Replacements in a nanobody against an N-acetyltransferase domain-containing protein

The target is an N-acetyltransferase domain-containing protein from Gammaproteobacteria: MEITIRLIETESIEDKGIFETLFREYLSGFSVELDLSVIAQLFALPYLHGFISFVDNKPAGFAVCFESFSTYRAQRVMNIHDFMVSDNFRGKGVGKAQLNGIEQYCRDNDYLKITLEVGDDNVAAKKLYSSLDYEDYRLVLKGQQHWQKYLN

The starting nanobody, numbered sequentially along its chain: QVQLVETGGGLVQAGGSLRLSCAASGRTSSLPTMAWFRQAPGTEREFVALINKSGDTQYADSVKGRFVISRDNDKNMAYLQMNSLKSEDTAIYYCGATKDYIISSSVSPSLFDYWGQGTQVTVSS

Here is the predicted structure of the unmutated complex.
């Protein structure tokens, strides 16, 4: 079984088409209809880093990542916003390989760290992330809180 | 569009050494993976070695410990240092490249988008 990961080229018709198919599958799991204008807006963002994983040259998953910057460390930070493995490829180690590929990309481009959010009840994802040495930020940096205000 | 050109092939005695070079040109600014494959007459193209942009490598078992792959990202070059050559190493050696990071240990020619024309290596007894 051959596994690869590709950085999406936002100007590539082929990469965009593959992403659209995978993203539609991903959204169907939340009972959300795909809005193509969202994909167009997403691909126009200069800080987007999208990835597609392949198994034996067949699309198997994607990640939507956004970069930010640590002013303290003067290095970029990669946040994994969406992470998906297609149902046809579940249980084959594709999720771990996808994370490894994102990590290789980040190392090649001198990123400080990778961040992500995972639901407290998502045991499978937490097990995957901890197997690759991800750690719960709340447990490492005690006392920090995340606050929000909706503006609409 | 990427072009790959191999050099450094030739005739060498068994036990000798040879160094292959692969020059990449065109849209090469982000080629995460470069590799060497080889093909003997009547066989399929087989994996020899690969190297990613950060310097991580994989080798076929048949060449492990004898061959060393390296790359120079600034010059868009990949190199294959072949030591302790055997008659079984006689083949046309091809440079390959892809925009993909290869994560699995299984590496076939179908994973690669770009190929050079090949350079002949002949190991005489």
């Amino acid at each position: 079984m051959e596994i690869t990961i590709r950085l999406i080229e936002t100007e590539s018709i082929e990469d965009k088409g593959i992403f659209e198919t995978l993203f539609r599958e991903y959204l169907s799991g939340f009972s959300v209809e795909l809005d193509l204008s969202v994909i167009a807006q997403l691909f126009a963002l200069p800080y987007l880093h999208g990835f597609i994983s392949f198994v034996d040259n067949k699309p198997a998953g994607f990640a939507v990542c956004f970069e930010s910057f640590s002013t303290y460390r003067a290095q970029r930070v990669m946040n994994i916003h969406d992470f998906m493995v297609s149902d046809n490829f579940r249980g084959k180690g594709v999720g771990k390989a996808q994370l490894n590929g994102i990590e290789q990309y980040c190392r090649d481009n001198d990123y400080l760290k990778i961040t992500l959010e995972v639901g407290d009840d998502n045991v499978a994802a937490k097990k995957l992330y901890s197997s690759l040495d991800y750690e719960d930020y709340r447990l490492v940096l005690k006392g920090q809180q995340h606050w929000q205000k909706y503006l609409n | 569009q990427v072009q790959l050109v191999e050099t450094g092939g030739g005739l060498v005695q068994a036990g000798g050494s040879l160094r292959l070079s692969c020059a990449a040109s065109g849209r090469t600014s982000s080629l995460p993976t470069m590799a060497w494959f080889r093909q003997a007459p009547g066989t399929e193209r087989e994996f020899v070695a690969l190297i990613n942009k950060s310097g991580d490598t994989q080798y076929a078992d048949s060449v492990k410990g004898r061959f060393v792959i390296s790359r120079d990202n600034d010059k868009n070059m990949a190199y294959l240092q072949m030591n302790s050559l055997k008659s079984e190493d006689t083949a046309i050696y091809y440079c390959g490249a892809t925009k993909d990071y290869i994560i699995s240990s299984s590496v076939s020619p179908s994973l690669f988008d770009y190929w050079g024309q090949g350079t002949q290596v002949t190991v005489s007894s």

All structures and binding effects described here are predictions, and none has been measured.

The first trial is S104N+S106T, in the binder's CDR3. Ser104 packs against target Glu2 and Ile3 and hydrogen-bonds to the Ile3 backbone, while Ser106 only grazes target Met1 and Glu2. Might this variant be expected to bind more poorly? Yes, much poorer binding is expected. Asn104 loses the hydrogen bonds and merely brushes Met1, and Thr106 stays peripheral. Losing that hold on the target's strand is the likely cost, so the start remains the working design.

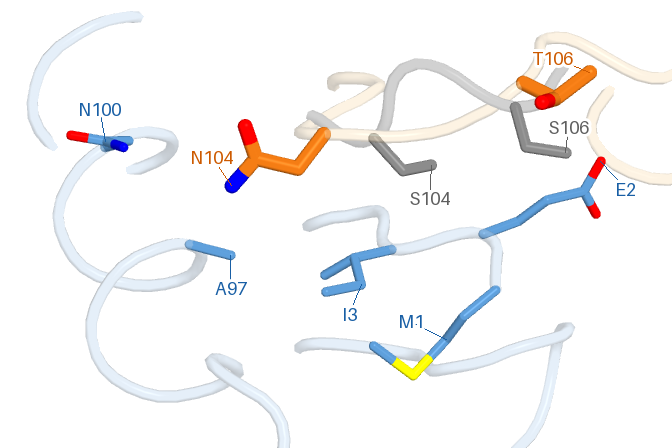
S104N+S106T near target Met1, Glu2 and Ile3, with old side chains in gray, new ones in orange and target residues in blue. Dashes in these pictures mark polar contacts in a single prediction; only those that persist from model to model count as bonds in the text.

In N52S+I103N, the binder gives up Asn52 in CDR2, which hydrogen-bonds to target Gln104, and Ile103 in CDR3, which pairs backbones with target Ile3 and packs against Ile5, Ala97 and Asn100. In the model, does this tighten or loosen the complex? It loosens it. Ser52 hardly reaches Gln104, and Asn103 keeps the backbone pairing but loses Ile5. A polar amide probably suits this largely nonpolar spot between strand and helix poorly, though either replacement could contribute.

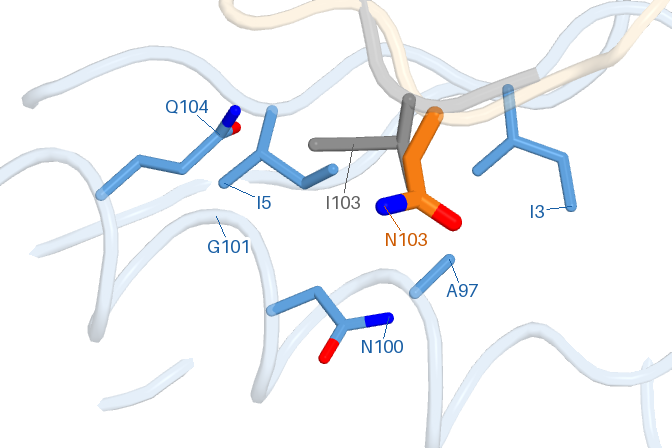
I103N among target Ile3, Ile5, Ala97 and Asn100.

N52R+I103L revisits the binder's link to target Gln104 and its isoleucine between strand and helix. Is predicted binding better, or not? Not better; it is about unchanged. Arg52 only skims Gln104, while Leu103 keeps the backbone pairing and packs against target Ile3, Thr4, Ile5, Ala97 and Gly101. Leucine seems a workable hydrophobic substitute, although opposing effects could be cancelling. The working design stays as it is.

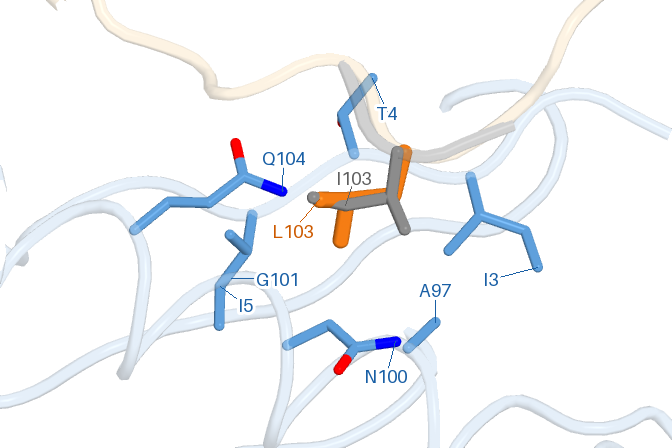
I103L among target Ile3, Thr4, Ile5, Ala97 and Gly101.

S54E+I103T pairs another replacement of binder Ile103, the contact for target Ile5 and Ala97, with one of CDR2 Ser54, which hydrogen-bonds to target Asp108. Is it likely to strengthen predicted binding? No, it probably weakens it greatly. Glu54 brings a negative charge close to Asp108. Thr103 hydrogen-bonds to the backbones of target Ile3 and Ala97 but no longer packs against Ile5. Charge repulsion and lost hydrophobic contact are both plausible causes.

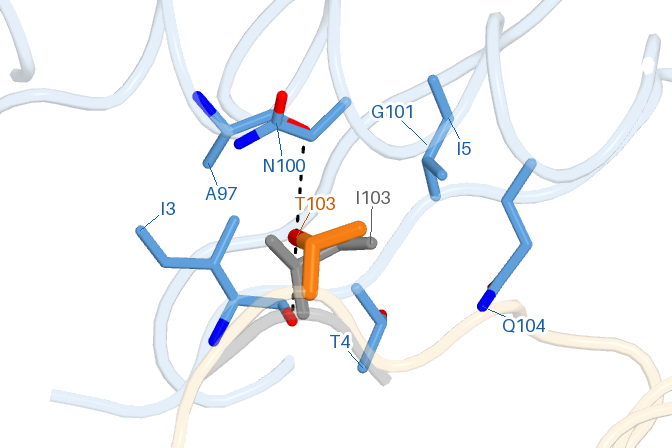
I103T among target Ile3, Ile5, Ala97 and Asn100.

Y101R+S108D alters CDR3. Binder Tyr101 pairs backbones with target Ile5, packs against Ile5, Gln104, Tyr105 and Asp108, and hydrogen-bonds to Asp108. Binder Ser108 hydrogen-bonds to target Glu2. How does the variant compare with the working design? It probably underperforms by a wide margin. No reliable binding arrangement emerges, so the new contacts are unknown. Losing the aromatic ring could be costly, as could placing an acid beside Glu2.

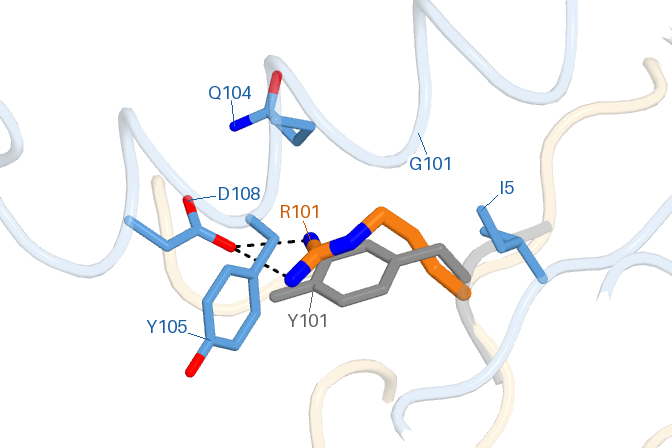
Y101R with target Ile5, Gln104, Tyr105 and Asp108.

S54N+Y101G replaces binder Ser54 and Tyr101, both hydrogen-bond partners of target Asp108. Should it be considered a gain-of-binding variant? No, it is predicted to lose much of its binding, and the model cannot place it with confidence. Glycine has no side chain to lay against the helix and makes the loop more flexible, which may explain the loss. The part played by Asn54 is unknown.

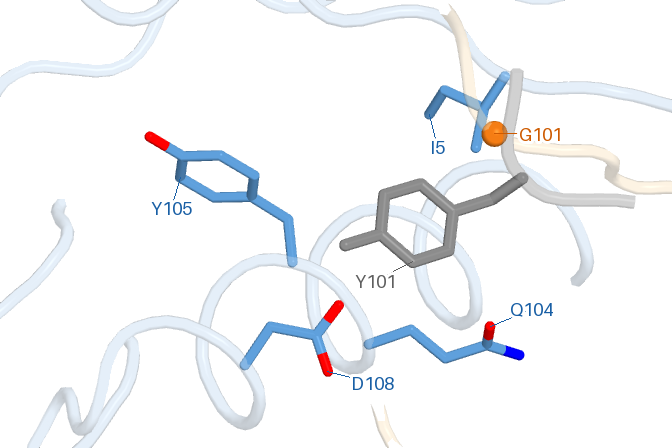
Y101G, laid onto the earlier design's pose, with target Ile5, Gln104, Tyr105 and Asp108.

Y101F+S104T removes the hydroxyl from binder Tyr101, the partner of target Asp108, and adds a methyl group to binder Ser104, which lies against target Glu2 and Ile3. Might poorer binding be expected? Yes, the prediction is far poorer. Phe101 still packs against target Ile5, Gln104 and Tyr105 but loses Asp108. Thr104 keeps a hydrogen bond to the Ile3 backbone, though the backbone-to-backbone pairing goes. Either loss could matter, and this trial cannot separate them.

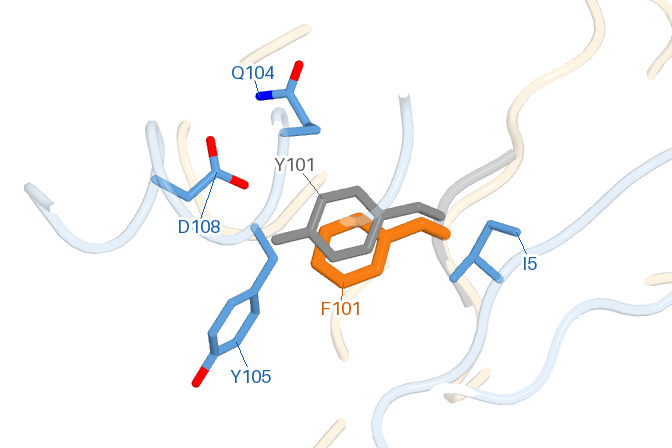
Y101F beside target Ile5, Gln104, Tyr105 and Asp108.

Y101H+S108L changes the binder's tyrosine against the target helix and its serine bonded to target Glu2. Does the modelled complex tighten or loosen? It loosens considerably. His101 keeps a hydrogen bond to target Asp108 but no longer packs against Ile5 or Asp108, and Leu108 touches Glu2 without hydrogen-bonding. The smaller ring may fill the site less well, and leucine offers a carboxylate no polar partner.

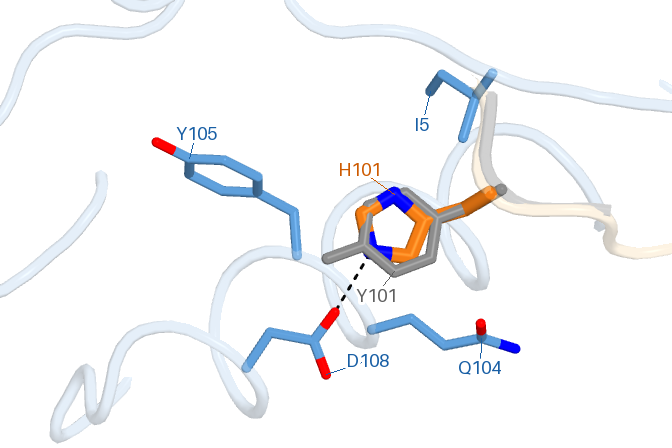
Y101H beside target Ile5, Gln104, Tyr105 and Asp108.

S104L+S106R returns to binder Ser104, bonded to the backbone of target Ile3, and Ser106, at the fringe by target Met1 and Glu2. Is computed binding better, or not? It is much worse, and the complex has no dependable predicted arrangement. Leucine is bulkier than serine and lacks a hydroxyl. Together with the Asn104 variant, this hints that the position needs something small, though position 106 changes in both trials.

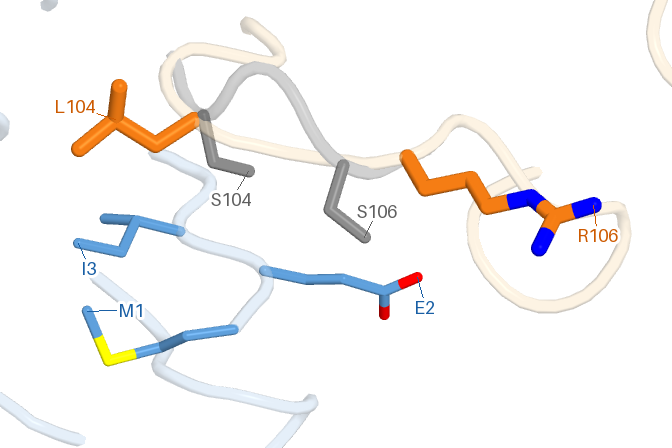
S104L+S106R near target Met1, Glu2 and Ile3.

K99Y+Y101L replaces CDR3 Lys99, which forms a salt bridge with target Glu9, and Tyr101, which spans target Ile5 to Asp108. Is this variant predicted to bind more strongly? No, it is expected to bind more weakly. Tyr99 loses the salt bridge and just brushes target Arg6. Leu101 packs against Ile5, Gln104 and Tyr105 but misses Asp108. Both lost polar links may contribute, though the contacts do not explain why the drop is milder than with the Phe101 variant. The start is still the working design.

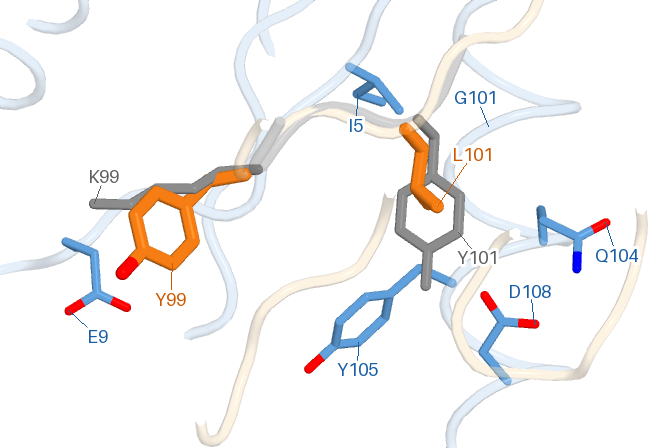
K99Y+Y101L with target Ile5, Glu9, Gln104, Tyr105 and Asp108.

N52I+Q58R lies in CDR2, where Asn52 hydrogen-bonds to target Gln104 and Gln58 has no lasting contact with the target. How does it compare with the working design? It probably outperforms it, and both replacements are carried forward. Ile52 packs against Gln104, while Arg58 also makes no lasting contact. Nonpolar packing on the helix may be worth more than the hydrogen bond, but Arg58 could help indirectly, perhaps through its charge on this acidic target.

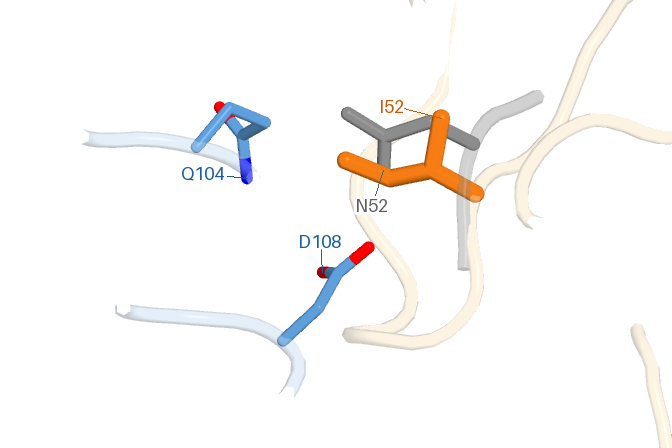
N52I beside target Gln104 and Asp108.

S30I+S104T changes CDR1 Ser30, which grazes target Glu9, and binder Ser104, which holds target Glu2 and Ile3. Should it count as a gain-of-binding variant? Yes, it is predicted to gain binding, and both replacements join the working design. Ile30 has no persistent target contact. Thr104 keeps the serine's packing and hydrogen bonds. Elsewhere, binder Ile52 gains contact with target Asp108, Lys53 with Asn109, and Ile103 with Ile3 in place of Asn100. The benefit may come from this resettling, and neither replacement can take sole credit. Threonine's fit here also makes Phe101 the likelier cause of the Y101F+S104T result, although the background differs.

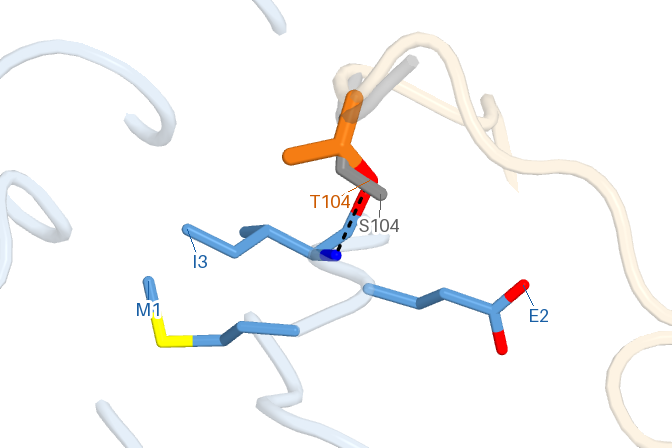
S104T beside target Met1, Glu2 and Ile3.

I102N+S110Q replaces CDR3 Ile102, which packs against target Thr4, and Ser110, whose backbone hydrogen-bonds to target Asn57. Might this variant be expected to bind more poorly? Yes, far poorer binding is expected, with no trustworthy placement on the target. Asparagine may forfeit the nonpolar contact with Thr4, or the longer glutamine may disturb the loop, but there are no contacts to decide between these explanations.

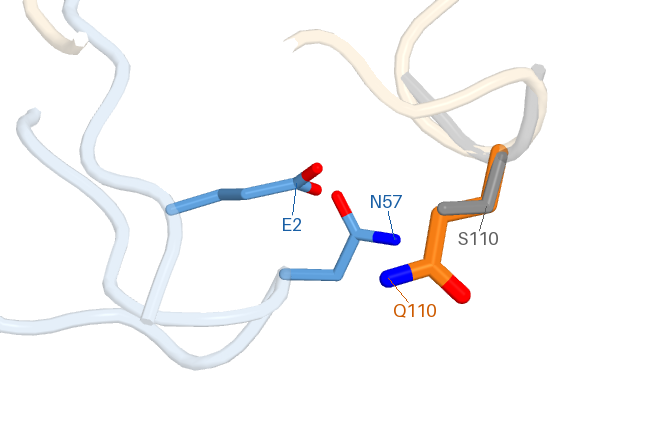
S110Q with target Glu2 and Asn57.

S108R+L111H alters binder Ser108, hydrogen-bonded to target Glu2, and CDR3 Leu111, packed against target Glu2 and Thr4. In the model, does the complex tighten or loosen? It loosens markedly. Arg108 forms a salt bridge with Glu2, and His111 touches the same residues as leucine did. However, the serine's hydrogen bonds disappear, as does the bond from binder Ser110 to target Asn57. A new charge pair apparently cannot make up for a disturbed local fit, and the working design is unchanged.

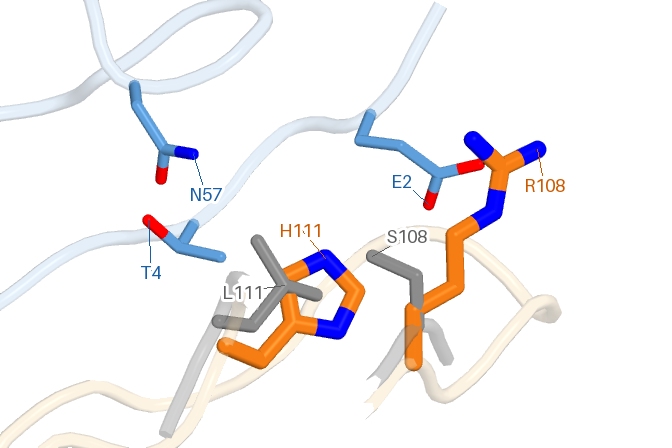
S108R+L111H beside target Glu2, Thr4 and Asn57.

Next comes S54K+K99R. In the working design, binder Ser54 packs against and hydrogen-bonds to target Asp108, while Lys99 forms salt bridges with target Glu9 and Asp15 and lies against the like-charged Arg6. Is predicted binding better, or not? Better, yes, and both replacements are kept. Lys54 retains the backbone hydrogen bond to Asp108 and adds a salt bridge with target Asp110. Arg99 keeps the salt bridges and hydrogen-bonds to the backbone of target Leu7, though it remains near Arg6. Long basic side chains appear to suit both acidic patches, and either may supply the gain.

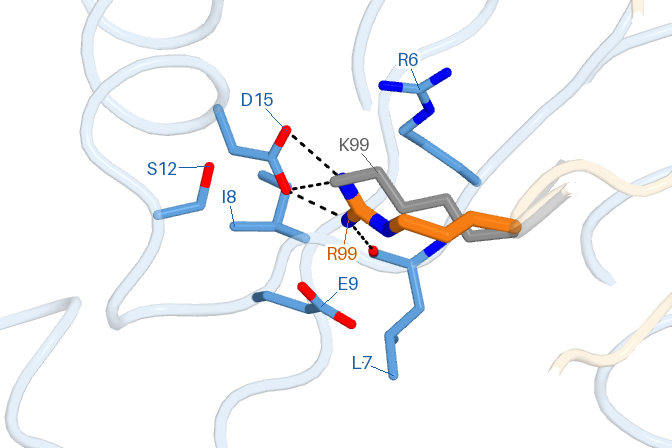
K99R among target Arg6, Leu7, Glu9 and Asp15.

I52V+I102T shortens binder Ile52, which packs against target Gln104 and Asp108, and Ile102, which packs against target Thr4. Is it likely to strengthen modelled binding? No, it probably weakens it greatly. Val52 keeps Asp108 but loses Gln104, and Thr102 only skims target Ile3, Thr4 and Gln104. Reduced nonpolar packing is the likely reason. Both variants with a polar residue at 102 fare badly, although neither isolates that position.

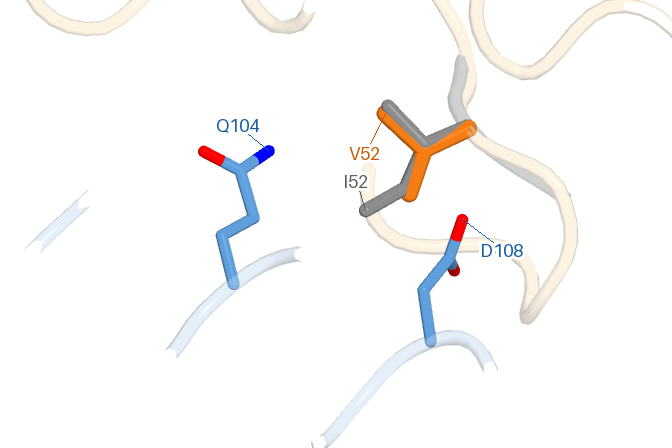
I52V beside target Gln104 and Asp108.

The best design overall carries S30I+N52I+S54K+Q58R+K99R+S104T. It is predicted to bind far better than the start, with a confidently modelled interface.

Its sequence is: QVQLVETGGGLVQAGGSLRLSCAASGRTSILPTMAWFRQAPGTEREFVALIIKKGDTRYADSVKGRFVISRDNDKNMAYLQMNSLKSEDTAIYYCGATRDYIITSSVSPSLFDYWGQGTQVTVSS

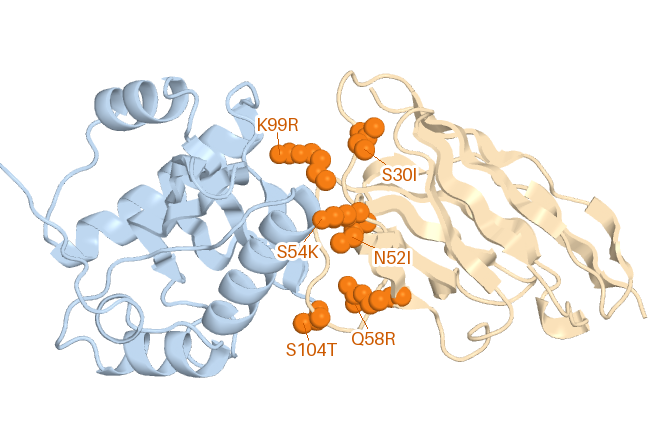
The whole final complex, with the target in pale blue, the binder in pale orange and side chains that differ from the start as orange spheres.

For this target, the predictions favor a CDR3 that pairs backbones with the strand at Ile3 and Ile5 and lays side chains against the neighboring helix. On the binder, they favor tyrosine at 101, where it both packs and hydrogen-bonds to target Asp108, isoleucine at 102, and isoleucine or possibly leucine at 103. Position 104 suits a small hydroxyl-bearing residue, with threonine in the best design. Binder Asp100, never replaced, forms a salt bridge with target Arg6, while Ser108, Ser110 and Leu111 hold the region around target Glu2, Thr4 and Asn57.

Around that core, the predictions favor isoleucine at binder position 52 against target Gln104 and Asp108, lysine at 54 toward target Asp110, and arginine at 99 toward target Glu9 and Asp15. They argue against acids beside target Asp108 or Glu2, polar residues at binder positions 102 and 103, bulky ones at 104 and 108, and every tested alternative to Tyr101. Because each trial changes a pair of residues, these preferences for single positions remain inferences.